Mutating an antibody Fv against a Kurthia SLAP domain-containing protein

The target, possibly a single domain of this Kurthia protein, has the sequence: MQLQYEKSWDKALASVDRTRIEQLFLHAKKSENFTAIREAVNHQETLLISVLIHNHSEKTLVFDQTSLDYELDGQHIATALFTLPQLKIPPHTSMPWTFLFPKGSYVRCDSYAGGTLSWTNVHQIK

The starting Fv is: VH: QVQLKESGPGLVAPSQSLSITCTVSGFSLRIANINWVRQPPGKGLEWLGMITLFEFEYYNSALKSRLSISKDNSKSQVFLKMNSLHTDDTARYYCARFLNYALMYWGQGTTLTVSS VL: DIQMTQSPASLSASVGETVTITCRASGNINNYLAWYQQKQGKSPQLLVYYATNLADGVPSRFSGSGSGTQYSLKINSLQPEDFGSYYCQHSYTTPYTFGGGTKLEIK

Computed backbone of the complex, before any changes:
């Protein structure tokens, strides 16, 4: 496994966040598809789920009409479809990303920490 | 083509709150790291804080209890709020875009005077 | 918090001279060090990033050096437009502290 950044992220990433992501990458379990970085709700009431995405496969991972679920303490919080042409994750590569769940698309909670992002349908081809 | 422009109230009384808006163009704010810096008259630069592309907020330790940074990606705006103003907060306030480990693009700055 | 000690606080020099401005960090900043120039009444402008890299459009008479806790900005063959204030800043850990500045004046 190797750690990479999408081109725009690599230019913009603060040193403190880069160090945090590197430590998360080093301690990530081989069974994880996603490692949590941060959860937040912004001033527009958008839920931001920032994760390190792990592509364990021999194929490039892409997001094209890809469904993701966010669950917290066994409860469904949100589901959304993502088409992200700028995000192509090479084989055996981890990359950070932030998934956005718009206002009204998620169950309101006091905190979103400790939840799990997961695939609804996994597409390993492209 | 990258531009940042600060706008604020200019003059504010002590104990009131400050709100300064940084309006950006020529890049996507959604994946940008925006910093706030101030400079009192005749003095040096002081880092205030930043909002990162993860929307993490980091603040100057001495000012943390009075500062808030937020953004609206759809309006291409970043906001600095400071509560409980003192006359020592009189300064020129800048927003700047962090790239390549440094503050690469700066706004022109806006002057805040805190006076009764 | 990492403190930046910049010296000298002021410097007088003639056009054509070579000057060096230094910054010392209170802890290792791993080359996360930038230099800025500020002309009177203007916004700061980036000169050097990551200790040694010149920003686009910066003349080659400027150079950054150093590592660990000790860093320098060198200006060869000073030109009239080089007079102004200079600041270092680290970006290793928050807060991203600036040095106290150096005012470079014509002799």
């Amino acid at each position: 496994m190797q750690l990479q950044y999408e081109k725009s992220w690599d230019k913009a990433l603060a040193s403190v966040d880069r160090t945090r992501i590197e430590q998360l990458f080093l301690h990530a379990k081989k069974s994880e598809n996603f490692t949590a970085i941060r959860e937040a709700v912004n001033h527009q009431e958008t839920l931001l789920i920032s994760v390190l995405i792990h592509n364990h496969s021999e194929k490039t991972l892409v997001f094209d009409q890809t469904s993701l679920d966010y669950e917290l303490d066994g409860q469904h919080i949100a589901t959304a479809l993502f088409t992200l042409p700028q995000l192509k994750i090479p084989p055996h590569t981890s990359m950070p990303w932030t998934f956005l769940f718009p206002k009204g698309s998620y169950v309101r909670c006091d905190s979103y920490a400790g939840g799990t992002l997961s695939w609804t349908n996994v597409h390993q081809i492209k | 083509q990258v531009q940042l422009k600060e706008s604020g109230p200019g003059l504010v009384a002590p104990s009131q709150s400050l709100s300064i808006t940084c309006t950006v163009s020529g890049f996507s704010l959604r994946i940008a790291n925006i910093n706030w810096v101030r400079q009192p008259p005749g003095k040096g630069l002081e880092w205030l804080g930043m909002i990162t592309l993860f929307e993490f907020e980091y603040y100057n330790s001495a000012l943390k209890s009075r500062l808030s940074i937020s953004k609206d990606n759809s309006k291409s705006q970043v906001f600095l709020k400071m509560n409980s103003l003192h006359t020592d907060d009189t300064a020129r306030y800048y927003c700047a875009r962090f790239l390549n480990y440094a503050l690469m693009y700066w706004g022109q700055g806006t002057t805040l005077t805190v006076s009764s | 918090d990492i403190q930046m000690t910049q010296s000298p606080a002021s410097l007088s020099a003639s056009v054509g001279e070579t000057v060096t401005i230094t910054c010392r960090a209170s802890g290792n900043i791993n080359n996360y060090l930038a230099w800025y120039q500020q002309k009177q009444g203007k916004s700061p402008q980036l000169l050097v990033y990551y200790a040694t890299n010149l920003a686009d459009g910066v003349p080659s008479r400027f150079s950054g050096s150093g590592s660990g806790t000790q860093y320098s900005l060198k200006i060869n063959s000073l030109q009239p437009e080089d007079f102004g204030s200079y600041y270092c800043q680290h970006s290793y850990t928050t807060p991203y502290t600036f040095g106290g500045g150096t005012k470079l004046e014509i002799k």

The site combines a largely helical stretch of the target, from Ser8 to Ile21, with strands bearing Ile37, Arg38, Asn42 and Leu48. The Fv's CDR-H2 loop bridges the two, while CDR-H3 and VL lie along the helical stretch. Binder residues are marked VH or VL and numbered sequentially along each chain; unmarked residues belong to the target. All structures and binding effects here are computed, not measured, and may be mistaken. Each step modifies the reference, the best design so far.

Step 1. Phenylalanine goes in place of VH Leu53, a CDR-H2 residue resting against Trp9 and Leu13. Predicted binding is weaker. The ring keeps both partners and adds Ala12, so the contacts do not explain the loss.

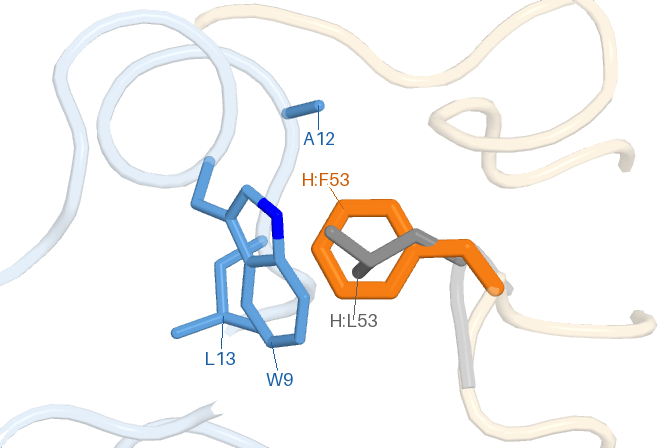
Phenylalanine in place of VH Leu53 beside Trp9, Ala12 and Leu13, with the old side chain gray, the new one orange and the target blue. Each close-up shows one of several predicted models, with close polar atoms joined by dashes; the text follows the consensus of the predictions, so the two can differ.

Step 2. Tyrosine is tried in place of VH Phe56, which touches Asp17, Arg20 and Arg38 from CDR-H2. Computed binding is essentially unchanged, and the reference stays. Tyrosine retains only Arg38, though a new contact between VH Glu55 and Asn42 may compensate.

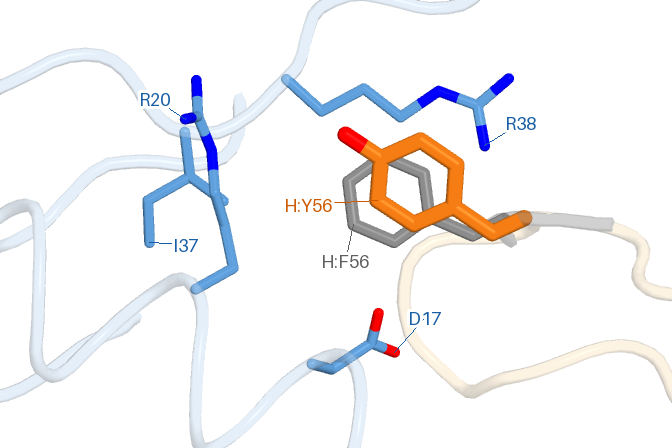
Tyrosine in place of VH Phe56, with Asp17, Arg20 and Arg38.

Step 3. Tryptophan goes in place of VH Phe54, which sits among Trp9, Leu13, Asp17, Ile21, Ile37 and Ser50. The variant underperforms badly in silico. Tryptophan touches Trp9, Leu13 and Thr98, and VH Thr52 loses its hydrogen bond to Asp17. The indole is probably too bulky for this pocket between helix and strands.

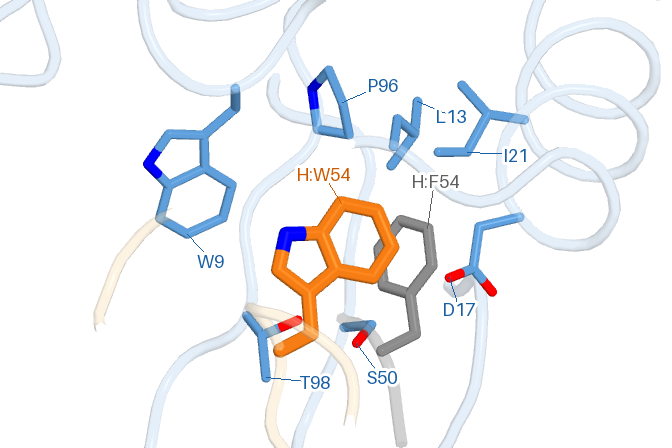
Tryptophan in place of VH Phe54, with Trp9, Leu13, Asp17 and Thr98.

Step 4. In CDR-H3, lysine goes in place of VH Leu99, which lies against Lys11 and Ala12. Computed binding goes down. The Ala12 contact disappears, and the new positive charge may be repelled by Lys11.

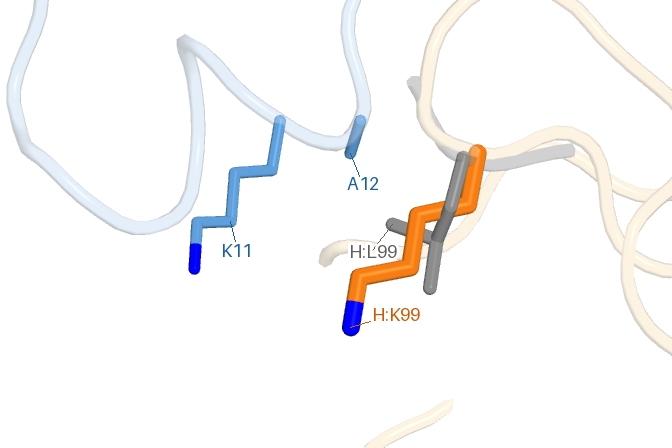
Lysine in place of VH Leu99, with Lys11 and Ala12.

Step 5. Three mutations come together: valine in place of VH Glu55, which touches Leu48; histidine in place of VH Tyr58, which touches Val16 and hydrogen-bonds to Asp17; and tyrosine in place of VH Phe98, which grazes Ala12, Leu13 and Ala14. The set is expected to hurt. The valine's backbone bonds to Arg38, while histidine keeps only Val16. Losing the Asp17 bond is a plausible cause, but that mutation is not tested alone.

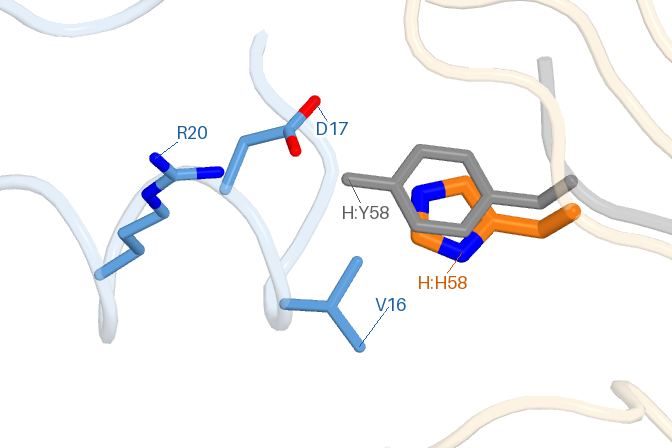
Histidine in place of VH Tyr58, with Val16, Asp17 and Arg20.

Step 6. Tyrosine in place of VH Phe98, where CDR-H3 skims Ala12 to Ala14, is now the sole mutation. Predicted binding holds level, and the starting design remains the reference. The new ring is equally peripheral, suggesting that the loss in step 5 comes from the CDR-H2 mutations.

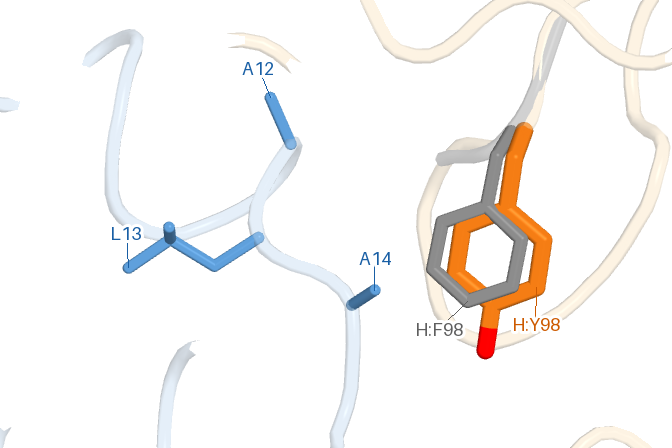
Tyrosine in place of VH Phe98, with Ala12, Leu13 and Ala14.

Step 7. CDR-H2 receives histidine in place of VH Leu53, asparagine in place of VH Phe54 and tyrosine in place of VH Phe56. The original residues cover Trp9, Leu13 and the pocket, reaching to Arg20 and Arg38. Predicted binding is far weaker. No reliable bound arrangement emerges, so contacts cannot be assigned. Polar side chains at VH 53 and 54 probably suit this hydrophobic patch poorly.

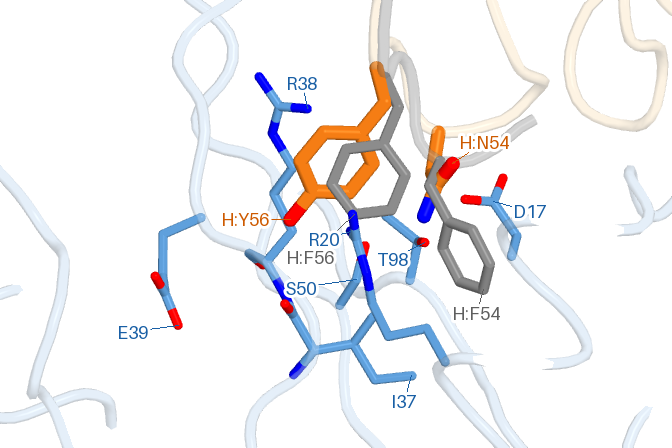
Asparagine in place of VH Phe54 and tyrosine in place of VH Phe56, laid onto the reference pose near Asp17, Arg20, Ile37 and Arg38.

Step 8. In CDR-H1, tyrosine goes in place of VH Arg30, which only brushes Gln86 and Leu100. Computed binding goes up, and this variant becomes the reference. Tyrosine hydrogen-bonds to Asn42 and lies against Leu48 and Leu100. A ring with a polar tip appears well matched to leucines bordered by an amide.

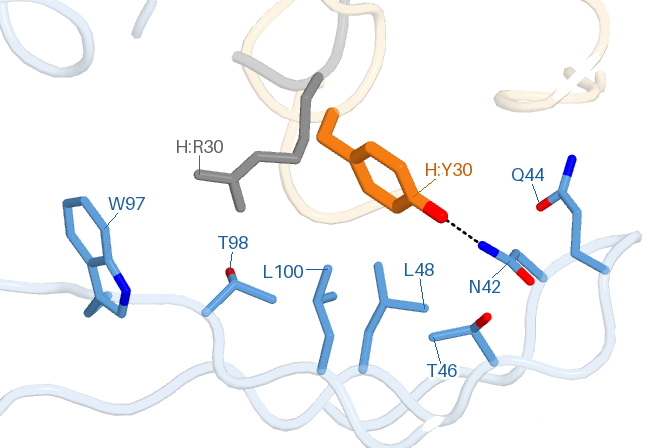
Tyrosine in place of VH Arg30, with Asn42, Leu48 and Leu100.

Step 9. On this reference, phenylalanine again goes in place of VH Leu53, which now touches Trp9, Ala12 and Leu13. Computed binding goes down sharply. The ring keeps those partners, but VH Tyr30 loses Asn42 and Leu48, and VH Phe54 loses a contact with Arg38. In this setting, the added bulk may shift neighboring residues off the strands.

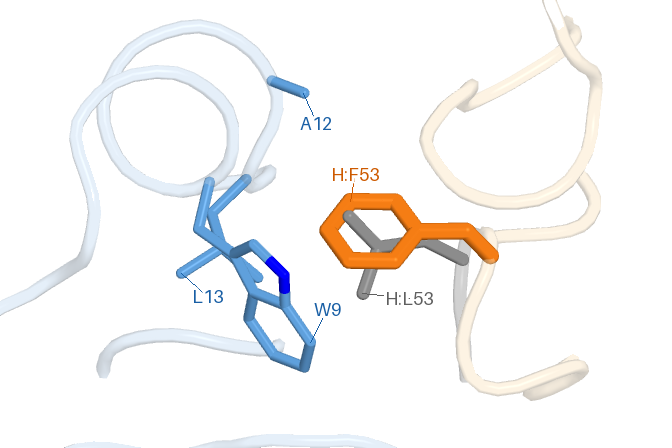
Phenylalanine in place of VH Leu53, with Trp9, Ala12 and Leu13.

Step 10. Leucine goes in place of VH Phe54, which fills the pocket of step 3 and also touches Arg38. The variant outperforms the reference in silico and replaces it. Leucine meets only Trp9, Asp17 and Ile37, but hydrogen bonds form between the VH Glu55 backbone and Arg38, and between VH Tyr101 and Arg18. A smaller hydrophobic side chain may let the surrounding loops settle better.

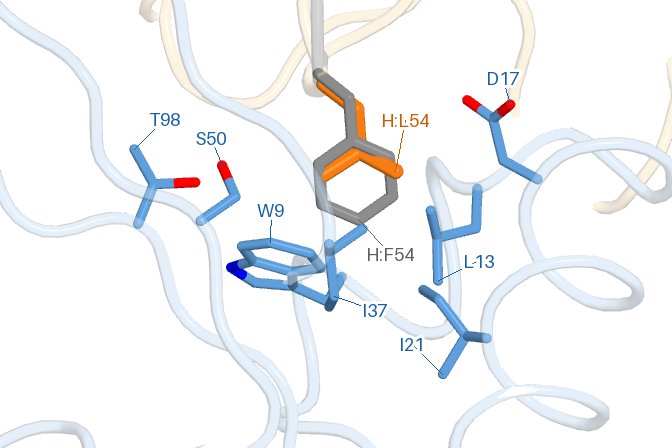
Leucine in place of VH Phe54, with Trp9, Asp17 and Ile37.

Step 11. Serine is tried in place of VH Thr52, which both rests on Asp17 and hydrogen-bonds to it. The prediction hardly moves, and threonine stays. Serine keeps just the bond, so the hydroxyl seems to matter more than the methyl group.

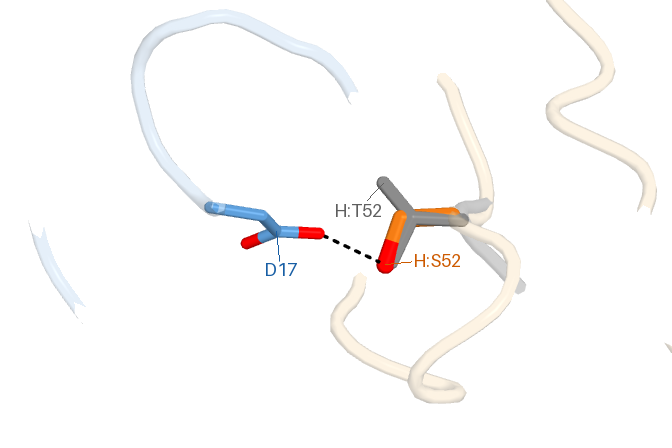
Serine in place of VH Thr52, with Asp17.

Step 12. Tyrosine goes in place of VH Leu54, the neighbor of Trp9, Asp17 and Ile37. The mutation is expected to hurt greatly. Tyrosine touches Trp9, Leu13, Ile21 and Ser50, while VH Tyr30 loses Asn42 and Leu48. As with tryptophan, the pocket seems to resist a side chain larger than phenylalanine, and burying a hydroxyl may add to the cost.

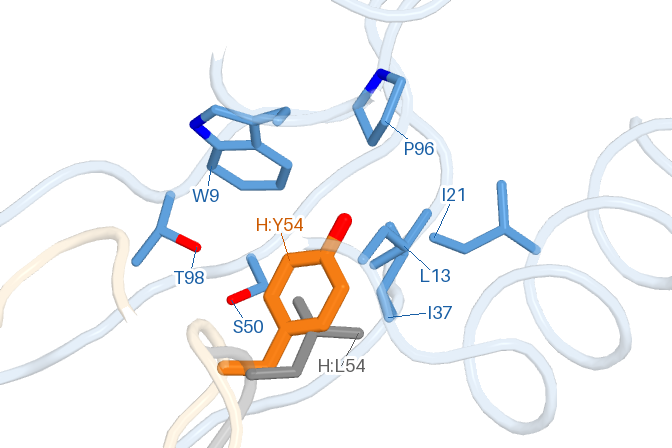
Tyrosine in place of VH Leu54, with Trp9, Leu13, Ile21 and Ser50.

Step 13. In CDR-H3, leucine goes in place of VH Tyr101, which lies against Arg18 and hydrogen-bonds to it. Computed binding is about the same, so the reference stands. Leucine merely grazes Leu13 and Ser15, implying that the Arg18 interaction contributes little.

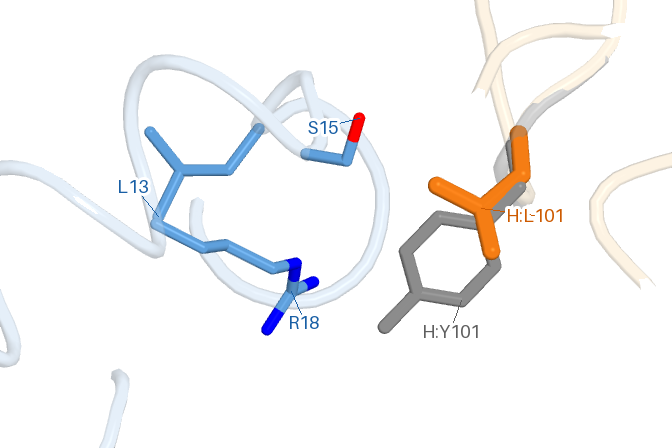
Leucine in place of VH Tyr101, with Leu13, Ser15 and Arg18.

Step 14. This step combines phenylalanine in place of VH Leu53, which touches Trp9, Ala12 and Leu13; glutamate in place of VH Phe98, now against Ala14; and glycine in place of VL Tyr92 in CDR-L3, whose backbone bonds to Ser15. Predicted binding is stronger, and all three mutations enter the reference. Phenylalanine and glycine preserve their predecessors' contacts, while glutamate only skims Ala12 and Ala14. VH Ile31 gains Ala12, VH Asn33 bonds to that residue's backbone, and VH Tyr101 reaches Ala14; VH Met50 loses Ala14 and VH Leu54 loses Ile37. Smaller residues at VH 54, VH 98 or VL 92 may make room for the ring disfavored in steps 1 and 9, but no single mutation can be credited.

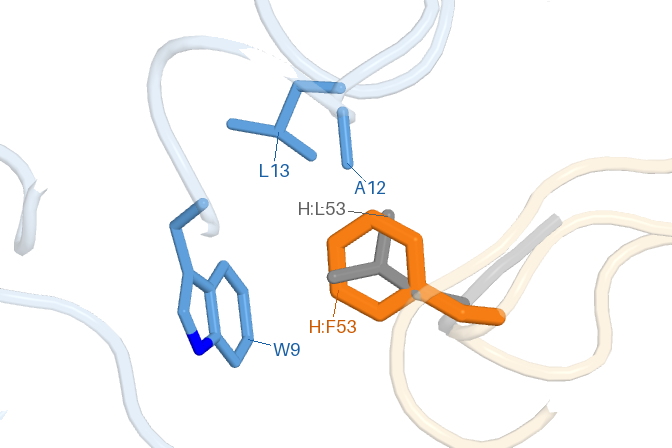
Phenylalanine in place of VH Leu53, with Trp9, Ala12 and Leu13.

Step 15. Methionine goes in place of VH Glu55, which touches Ala40 and Leu48 and bonds to Arg38 through its backbone. Glutamine goes in place of both VH Phe56, against Arg20 and Arg38, and VH Tyr101, against Ala14, Ser15 and Arg18. The variant roughly ties in silico and is not kept. Methionine trades Leu48 for Asn42, VH Gln56 bonds to Arg38, and VH Gln101 bonds to the Leu13 backbone. These bonds may offset those lost between VH Thr52 and Asp17 and between VH Tyr58 and Arg20.

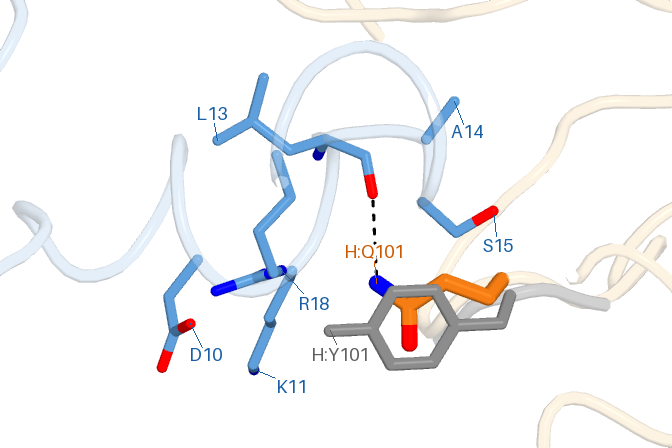
Glutamine in place of VH Tyr101, with Leu13, Ser15 and Arg18.

The best design is that of step 14, with far stronger predicted binding than the starting Fv. It carries VH Tyr30, VH Phe53, VH Leu54, VH Glu98 and VL Gly92: VH: QVQLKESGPGLVAPSQSLSITCTVSGFSLYIANINWVRQPPGKGLEWLGMITFLEFEYYNSALKSRLSISKDNSKSQVFLKMNSLHTDDTARYYCARELNYALMYWGQGTTLTVSS VL: DIQMTQSPASLSASVGETVTITCRASGNINNYLAWYQQKQGKSPQLLVYYATNLADGVPSRFSGSGSGTQYSLKINSLQPEDFGSYYCQHSGTTPYTFGGGTKLEIK

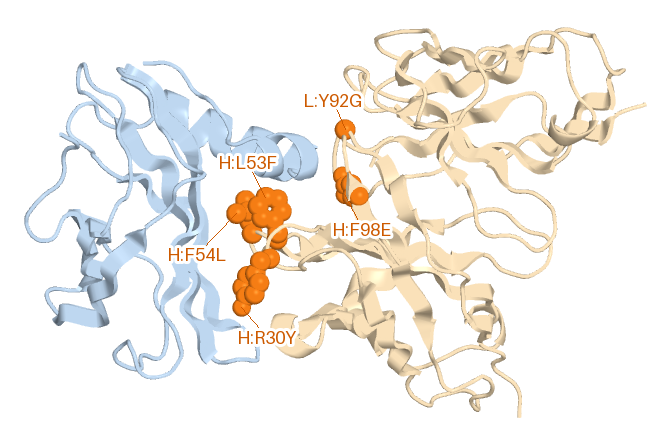
The final complex, with the target pale blue, the binder pale orange and the mutated side chains as orange spheres.

Against this target, the predictions favor a hydrophobic CDR-H2 tip of limited bulk over Trp9 and Leu13. Leucine is the best residue tried at VH 54, and phenylalanine at VH 53 is favored only alongside the other final mutations. Tyrosine at VH 30 extends the interface to Asn42, Leu48 and Leu100. Around this core, the favored models keep hydroxyls at VH 52 and VH 58 for Asp17, leucine at VH 99 against Lys11 and Ala12, and VL backbone bonds to Ser15. VH 56, VH 98 and VH 101 appear more tolerant of change. The predictions argue against tryptophan or tyrosine at VH 54, a polar CDR-H2 tip, and lysine facing Lys11.